# Designing a nanobody against carboxymuconolactone decarboxylase

The target, carboxymuconolactone decarboxylase: MEKDRYERGRSLLMDINANNAEKLVESLKDVAPDMHRYVFEFAYGDIYSRPGLDVKTRELATVAALTAMGHLPQLKSHIDAALNTGWTKEEIVEVIMQMAVYAGFPAALNALSAADEVFKRRQ

The starting nanobody, numbered sequentially along the chain: EVQLLESGGGLVQPGGSLRLSCAASGRTSNIIKMAWFRQAPGKERELVSEINLAGNTKYADSVKGRFTISRDNSKNTLYLQMNSLKPEDTAVYYCNARAPDYGGLVDYWGQGTLVTVSS

The two are predicted to dock like this:
């Protein structure tokens, strides 16, 4: 049975980063109670559910993009997902350091600090 | 497309153990969840255990503490270690993999392997 976009996206996110799914819903429940639905539907239901690239690879690409843009709260969540899907701490650090080439040292240094927080929390 | 091949079924006495294997081939990098299901004669297929991409596992209440699901990503192989087997565990066991495809998440199934627990 094929699920609708919402359930497809929620299910996929629960399989790779359940804490992020729960946190997203809870954090927005008062200010924007519908906003998580668009994230589940579009990001996970429409894009991440496409078969052309595996989810593990998508998570590393996402870490690179969020590092470069400086979206540190979302970066921490996606470092969790990258670890969950099988990337090592060392591989994640290599990708973040690589972003200094394109986004400069401040973005990479901020992202390394965010990554260290995630790594310590998971030990 | 993903192909699944189960092995390890057979006849075993109550209290015995079996280890089921499921070899996955094809586009295995897309798999986000794998599971074991079983179907006893006259019953609906039921979930036995699952393991998702993050490594989180779930077990049916009837098998908790006796069955262990695991996977070896280097061999693209899913395992089910079944200990303390009971006659009630008699069923055809099916390997399942869920992966993205256009139009949604798709389930792939193996052909099944028979487990018989009897004196």
């Amino acid at each position: 049975m094929e699920k609708d976009r919402y359930e497809r996206g929620r299910s996929l996110l629960m399989d790779i980063n359940a804490n992020n799914a729960e946190k997203l819903v809870e954090s927005l429940k008062d200010v924007a109670p519908d906003m998580h639905r668009y994230v589940f539907e579009f990001a996970y239901g429409d894009i991440y559910s496409r078969p052309g690239l595996d989810v593990k690879t998508r998570e590393l690409a996402t870490v690179a993009a969020l590092t470069a843009m400086g979206h540190l709260p979302q970066l921490k969540s996606h470092i969790d997902a990258a670890l969950n899907t099988g990337w090592t701490k060392e591989e994640i650090v290599e990708v973040i350091m690589q972003m200094a080439v394109y986004a400069g040292f401040p973005a990479a240094l901020n992202a390394l600090s965010a990554a260290d927080e995630v790594f310590k929390r998971r030990q | 497309e993903v192909q699944l091949l189960e092995s390890g079924g057979g006849l075993v006495q109550p209290g015995g153990s079996l280890r089921l294997s499921c070899a996955a081939s094809g586009r295995t990098s897309n798999i986000i969840k794998m599971a074991w299901f079983r179907q006893a004669p006259g019953k609906e297929r039921e979930l036995v255990s699952e393991i998702n991409l993050a490594g989180n596992t779930k077990y049916a209440d009837s098998v908790k503490g006796r069955f262990t699901i695991s996977r070896d990503n280097s061999k693209n192989t899913l395992y089910l270690q079944m200990n303390s087997l009971k006659p009630e565990d008699t069923a055809v066991y099916y390997c399942n993999a869920r992966a993205p495809d256009y139009g949604g998440l798709v389930d792939y199934w193996g052909q099944g392997t028979l487990v018989t627990v009897s004196s």

All structures and binding effects here are model predictions, and experiments might show something different.

## CDR3 and the edge of CDR2

The G103P variant was predicted to bind far less tightly than the starting design, which served as the first incumbent. In CDR3, G103 had only grazed target E2, yet with proline the complex could not be modelled reliably. Proline restricts the backbone, and perhaps ruled out a shape the loop needed.

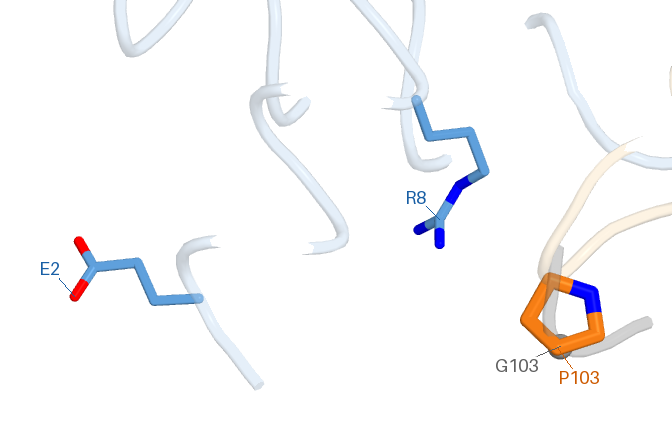
G103P near target E2 and R8, with the old side chain in gray, the new one in orange and target residues in blue. Each close-up shows one of several predicted models, with close polar atoms joined by dashes; the description keeps to bonds found in a majority of the models.

In the N56R variant, predicted recognition of the target was poorer. N56, in CDR2, had made no lasting contact, and the variant's placement was uncertain, so the contacts offered no explanation.

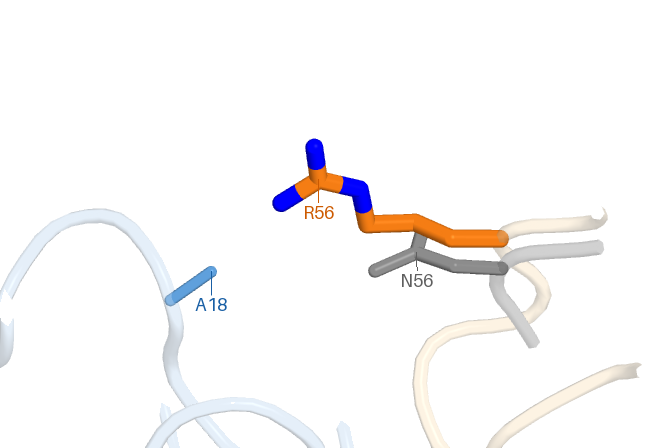
N56R near target A18.

Relative to the incumbent, I32H/L53R/A54M was predicted to strongly disfavor complex formation. In CDR1, I32 had rested on target L12. In CDR2, L53 had met target I16, V55 and T85, while A54 touched target I16 and N84 and shared a backbone hydrogen bond with D15. No dependable arrangement emerged, possibly because polar or bulky groups suited this largely nonpolar patch poorly.

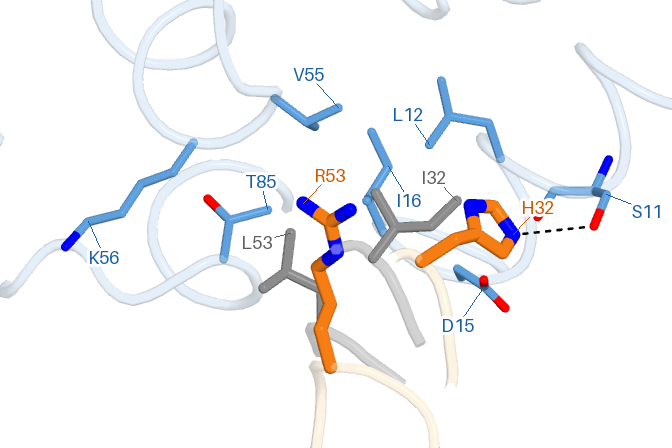
I32H/L53R with target L12, D15, I16, V55 and T85.

The N56R/T57I/L105G variant was predicted to bind far more tightly, and became the incumbent. The nanobody shifted, and R56 now lay against target A18, hydrogen-bonded to N19 and formed a salt bridge with E22. Position 57 stayed out of steady contact, and CDR3 position 105 lost its contact with target R8.

Elsewhere, binder S29 gained hydrogen bonds to target D54 and the K56 backbone, while binder N30 and N52 lost theirs to the backbones of target P51 and D15, respectively. Since N56R alone had fared worse, arginine apparently needed one or both companion mutations.

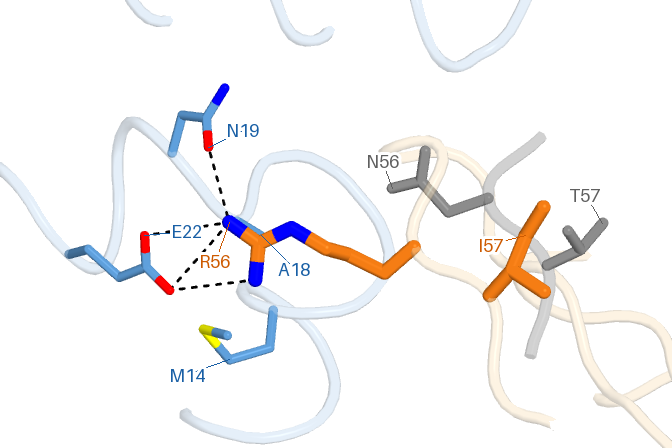
N56R/T57I with target M14, A18, N19 and E22.

## Around the target's D15 helix

In the N30H/I32R/D101Y variant, predicted recognition was much poorer. In CDR1, H30 still touched target D54 but lacked N30's hydrogen bond to the V55 backbone. R32 gained a salt bridge with target D15 but gave up isoleucine's contacts with I16 and V55. CDR3 position 101 remained peripheral. Binder R27 and S29 also lost hydrogen bonds, and the new contacts apparently did not compensate.

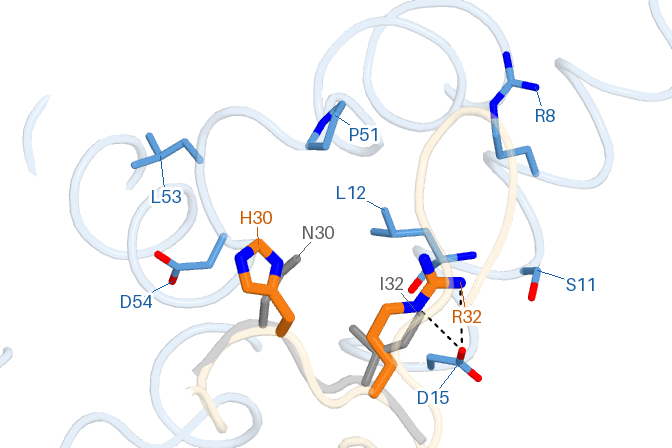
N30H/I32R with target L12, D15, P51 and D54.

A54V/D101E/G104K seemed, in the model, to strongly disfavor complex formation. Binder A54 had sat against target A18, its backbone bonded to D15, while D101 and G104 in CDR3 only skimmed the surface. The variant could not be placed reliably. A branched valine may have crowded CDR2, but no mutation was isolated.

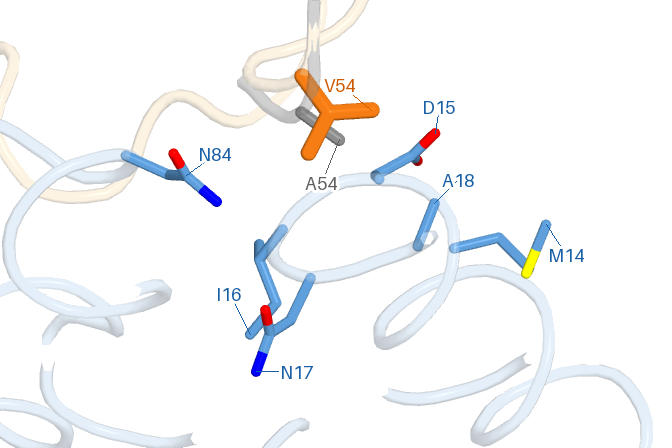
A54V with target D15, I16, A18 and N84.

The I32V variant was predicted to bind more tightly, and was carried forward. Isoleucine had touched target L12, D15, I16 and V55, whereas valine, one carbon smaller, touched only D15 and I16. Fewer contacts do not explain a gain, though a compact nonpolar group may have fitted more comfortably.

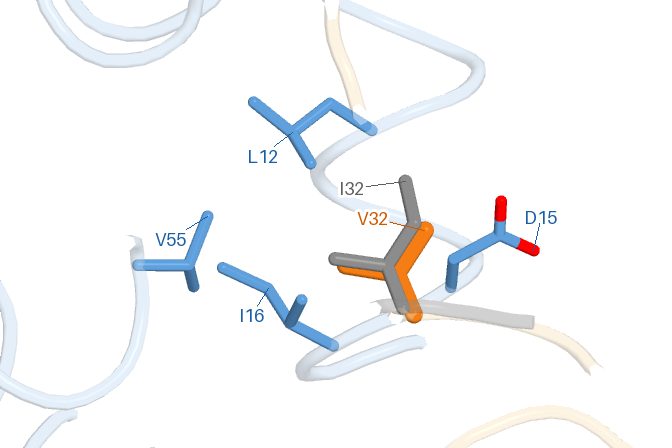
I32V with target L12, D15, I16 and V55.

In the L53G/A54L/Y102F variant, predicted recognition was much poorer, and no convincing complex emerged. Glycine removed the side chain that had met target I16, N84 and T85, and leucine added bulk beside target A18. In CDR3, Y102 had hydrogen-bonded to target R50 and the D46 backbone, which phenylalanine, lacking a hydroxyl, presumably could not do. Any of these could have contributed.

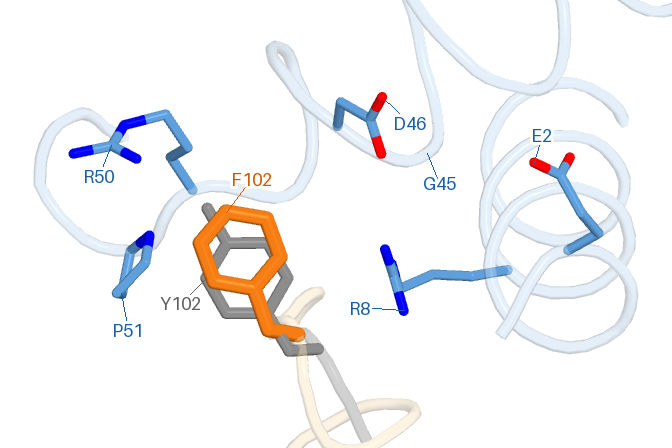
Y102F with target R8, D46 and R50.

## CDR3 and CDR1 on either side of target V55

Relative to the incumbent, P100M was predicted to strongly disfavor complex formation. Methionine kept proline's contacts with target L12 and V55 and added S49. However, nearby binder Y102 lost its hydrogen bonds to target R8 and D46 and its packing against R50. This suggested that proline's ring held CDR3 in a useful shape.

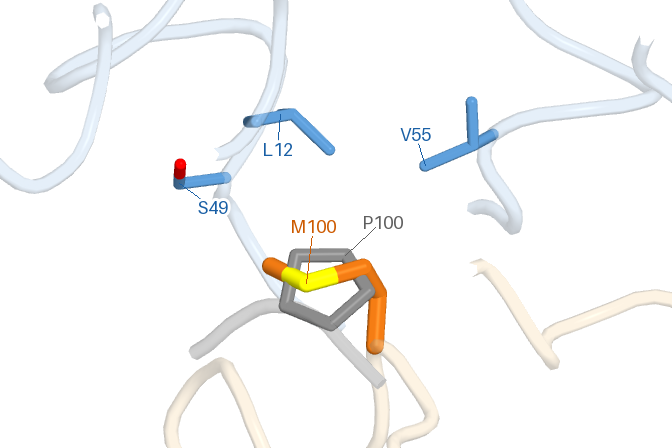
P100M with target L12, S49 and V55.

The S29N variant was predicted to bind about as tightly as the incumbent, and was not adopted. In CDR1, asparagine kept the contacts with target D54 and K56, including the backbone bond to K56, but lost serine's hydrogen bond to D54. Binder R27 also released the target's P51 backbone. Neither lost bond appeared essential.

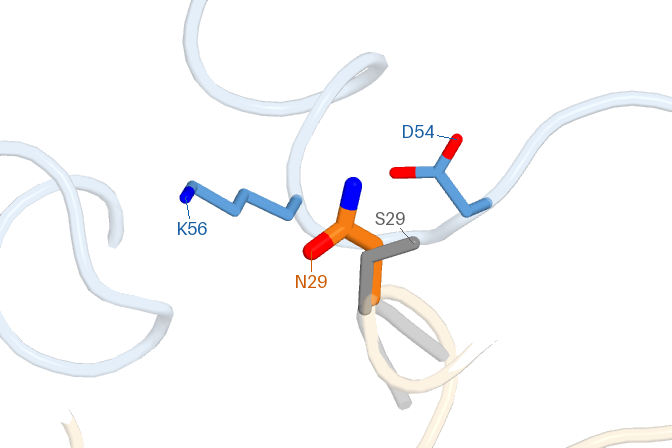
S29N with target D54 and K56.

In the R27L/V32L/N52S variant, predicted recognition was much poorer, with no trustworthy placement. L27 had no polar side chain to offer the target's P51 backbone, and L32 added bulk beside target D15 and I16. In CDR2, serine may have been too short to reproduce N52's hydrogen bonds to target D15 and the M14 backbone. Their separate effects remained unknown.

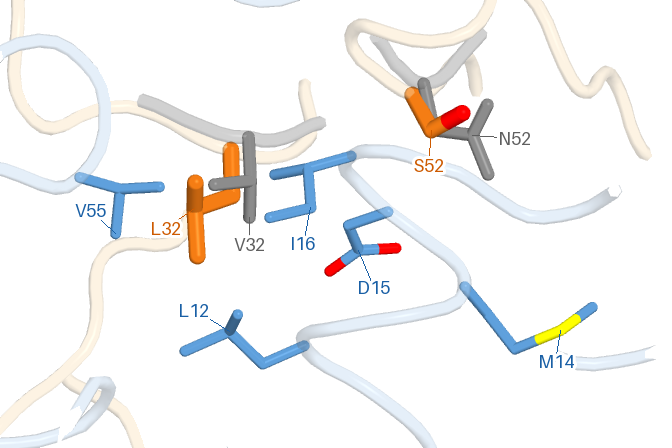
V32L/N52S with target M14, D15 and I16.

## CDR2 beside target I16 and N84

A54I seemed, in the model, to strongly disfavor complex formation. Isoleucine still touched target A18 and reached I16 and N84, but the backbone hydrogen bond with D15 disappeared. Neighboring binder L53 lost its own hold on I16 and N84. The larger side chain had apparently displaced its neighbor and disturbed the backbone pairing.

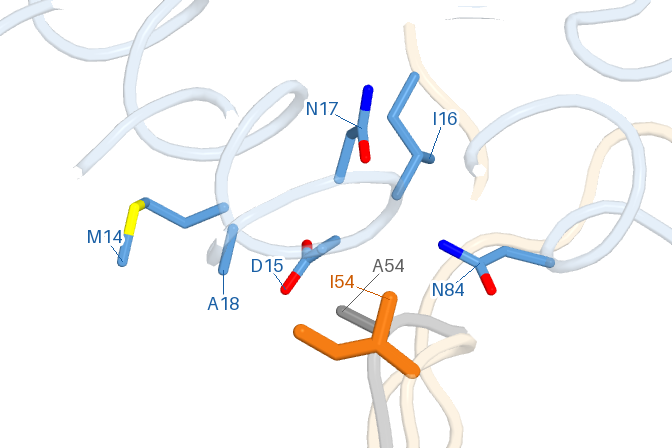
A54I with target D15, I16, A18 and N84.

The N30D/L53R/A54S variant was predicted to bind far less tightly, and its position was unresolved. D30 put a negative charge where asparagine had touched the acidic target D54. R53 replaced leucine's nonpolar contact with target I16 by a long, charged group, and S54 added a hydroxyl near target A18. Serine is small, so bulk at binder position 54 was an unlikely explanation here.

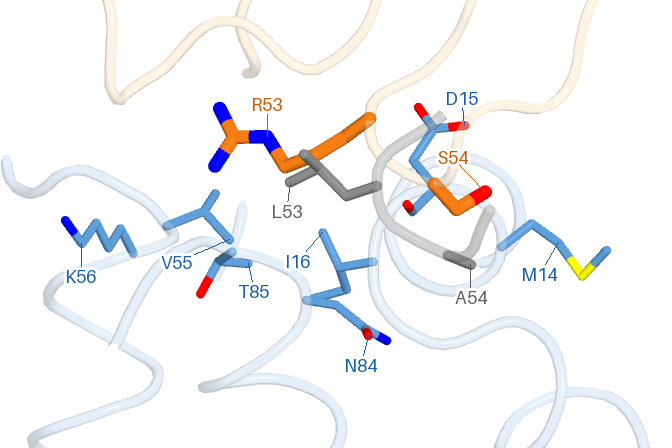
L53R/A54S with target D15, I16, N84 and T85.

## CDR3 between target R8 and P51

In the R56N/P100Q/D101S variant, predicted recognition was much poorer. Restoring asparagine at binder position 56 removed the hydrogen bond to target N19 and the salt bridge with E22. Q100 only brushed target L12 and S49, where proline had rested against L12 and V55, and S101 stayed marginal. Binder N30 and V32 lost contacts too, so both CDR1 and the mutated loops seemed to loosen.

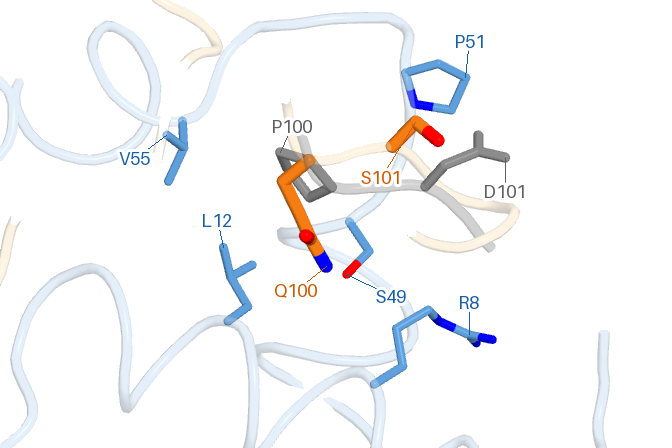
P100Q/D101S with target R8, L12, S49 and V55.

Relative to the incumbent, G103A was predicted to leave complex formation essentially unaffected, and it was not kept. Glycine's faint contact with target E2 vanished, and alanine made no steady replacement. The earlier result with proline therefore probably reflected its backbone constraint more than a need for glycine.

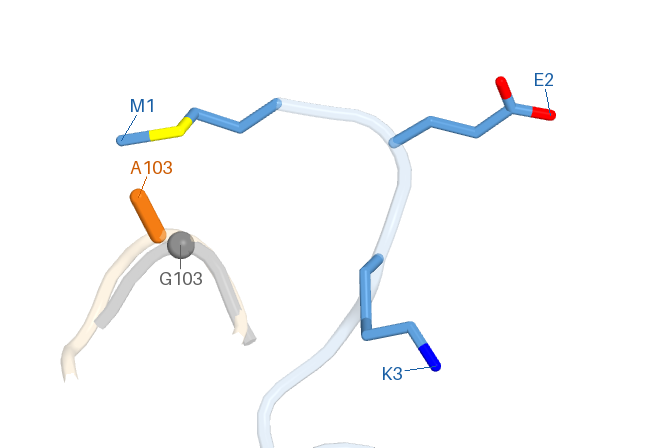
G103A near target M1, E2 and K3.

The P100G variant was predicted to bind far less tightly, and could not be positioned with confidence. Glycine removed the ring that had met target L12 and V55, and freed the backbone. With both larger and smaller replacements faring badly, proline's shape and rigidity seemed the likely requirement.

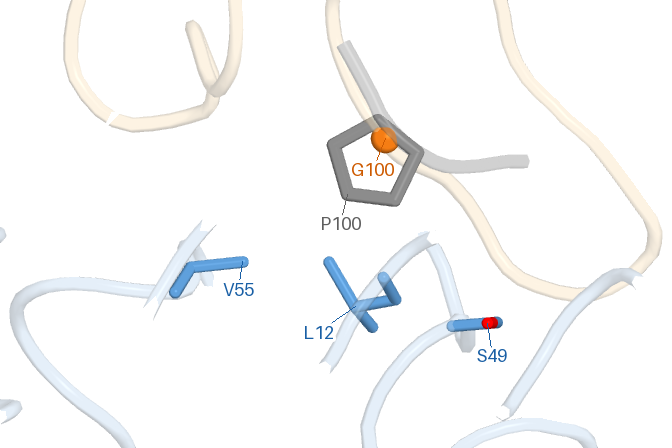
P100G laid onto the incumbent's pose, with target L12, S49 and V55.

In the N30Y/Y102Q/G103K variant, predicted recognition was better, making it the incumbent. Y30 exchanged asparagine's bond to the target's V55 backbone for one to the P51 backbone, which binder R27 released, and its ring spread across target P51, L53 and D54.

Q102 kept the bonds to target R8 and the D46 backbone and still lay against R50, though without tyrosine's hydrogen bond to it. It added bonds to target S49 and the G45 backbone, as suits an amide that can both donate and accept. K103 made no steady contact. Positions 30 and 102 plausibly supplied the gain, but neither mutation was tested alone.

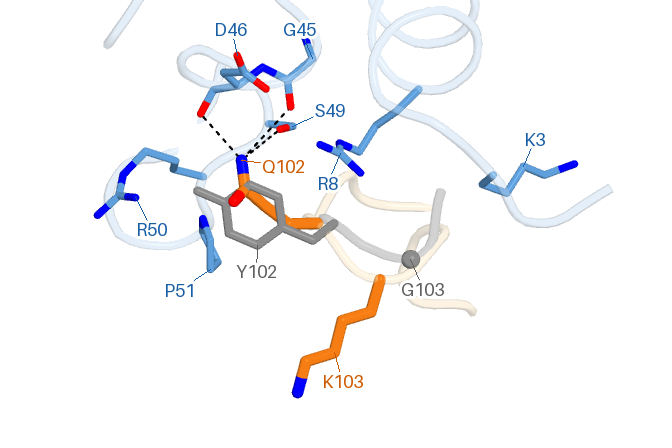
Y102Q/G103K with target R8, G45, D46, S49 and R50.

## What the target wants from a binder

The best design carried N30Y/I32V/N56R/T57I/Y102Q/G103K/L105G. Its interface was modelled with confidence, and it was predicted to bind far more tightly than the starting nanobody.

Final sequence: EVQLLESGGGLVQPGGSLRLSCAASGRTSYIVKMAWFRQAPGKERELVSEINLAGRIKYADSVKGRFTISRDNSKNTLYLQMNSLKPEDTAVYYCNARAPDQKGGVDYWGQGTLVTVSS

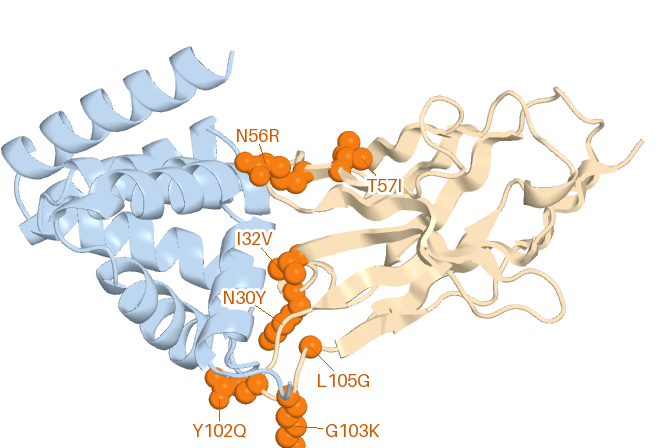
The whole final complex, with the target in pale blue, the binder in pale orange and side chains that differ from the start as orange spheres.

The predictions favored a close fit around target D15, held by a salt bridge from binder K33, a hydrogen bond from N52 and the backbones of L53 and A54. Nonpolar binder side chains suited the neighboring surface: a compact valine at 32, leucine at 53 against target I16, N84 and T85, and a small alanine at 54. Arginine at binder position 56 paired with target E22, but its gain appeared only alongside T57I/L105G.

In CDR3, the predictions favored proline at 100 against target L12, and a hydrogen-bonding side chain at 102, glutamine or tyrosine, near target D46 and R50. In CDR1, tyrosine at 30 suited the target's P51 to D54 loop, and position 29 accepted either serine or asparagine.

The clearest things to avoid, on these predictions, were replacing binder P100, putting proline at 103 and crowding position 54. Arginine at binder position 32 or 53 also appeared only in much weaker variants, though always with other mutations. An added contact was a poor trade when it displaced those of its neighbors.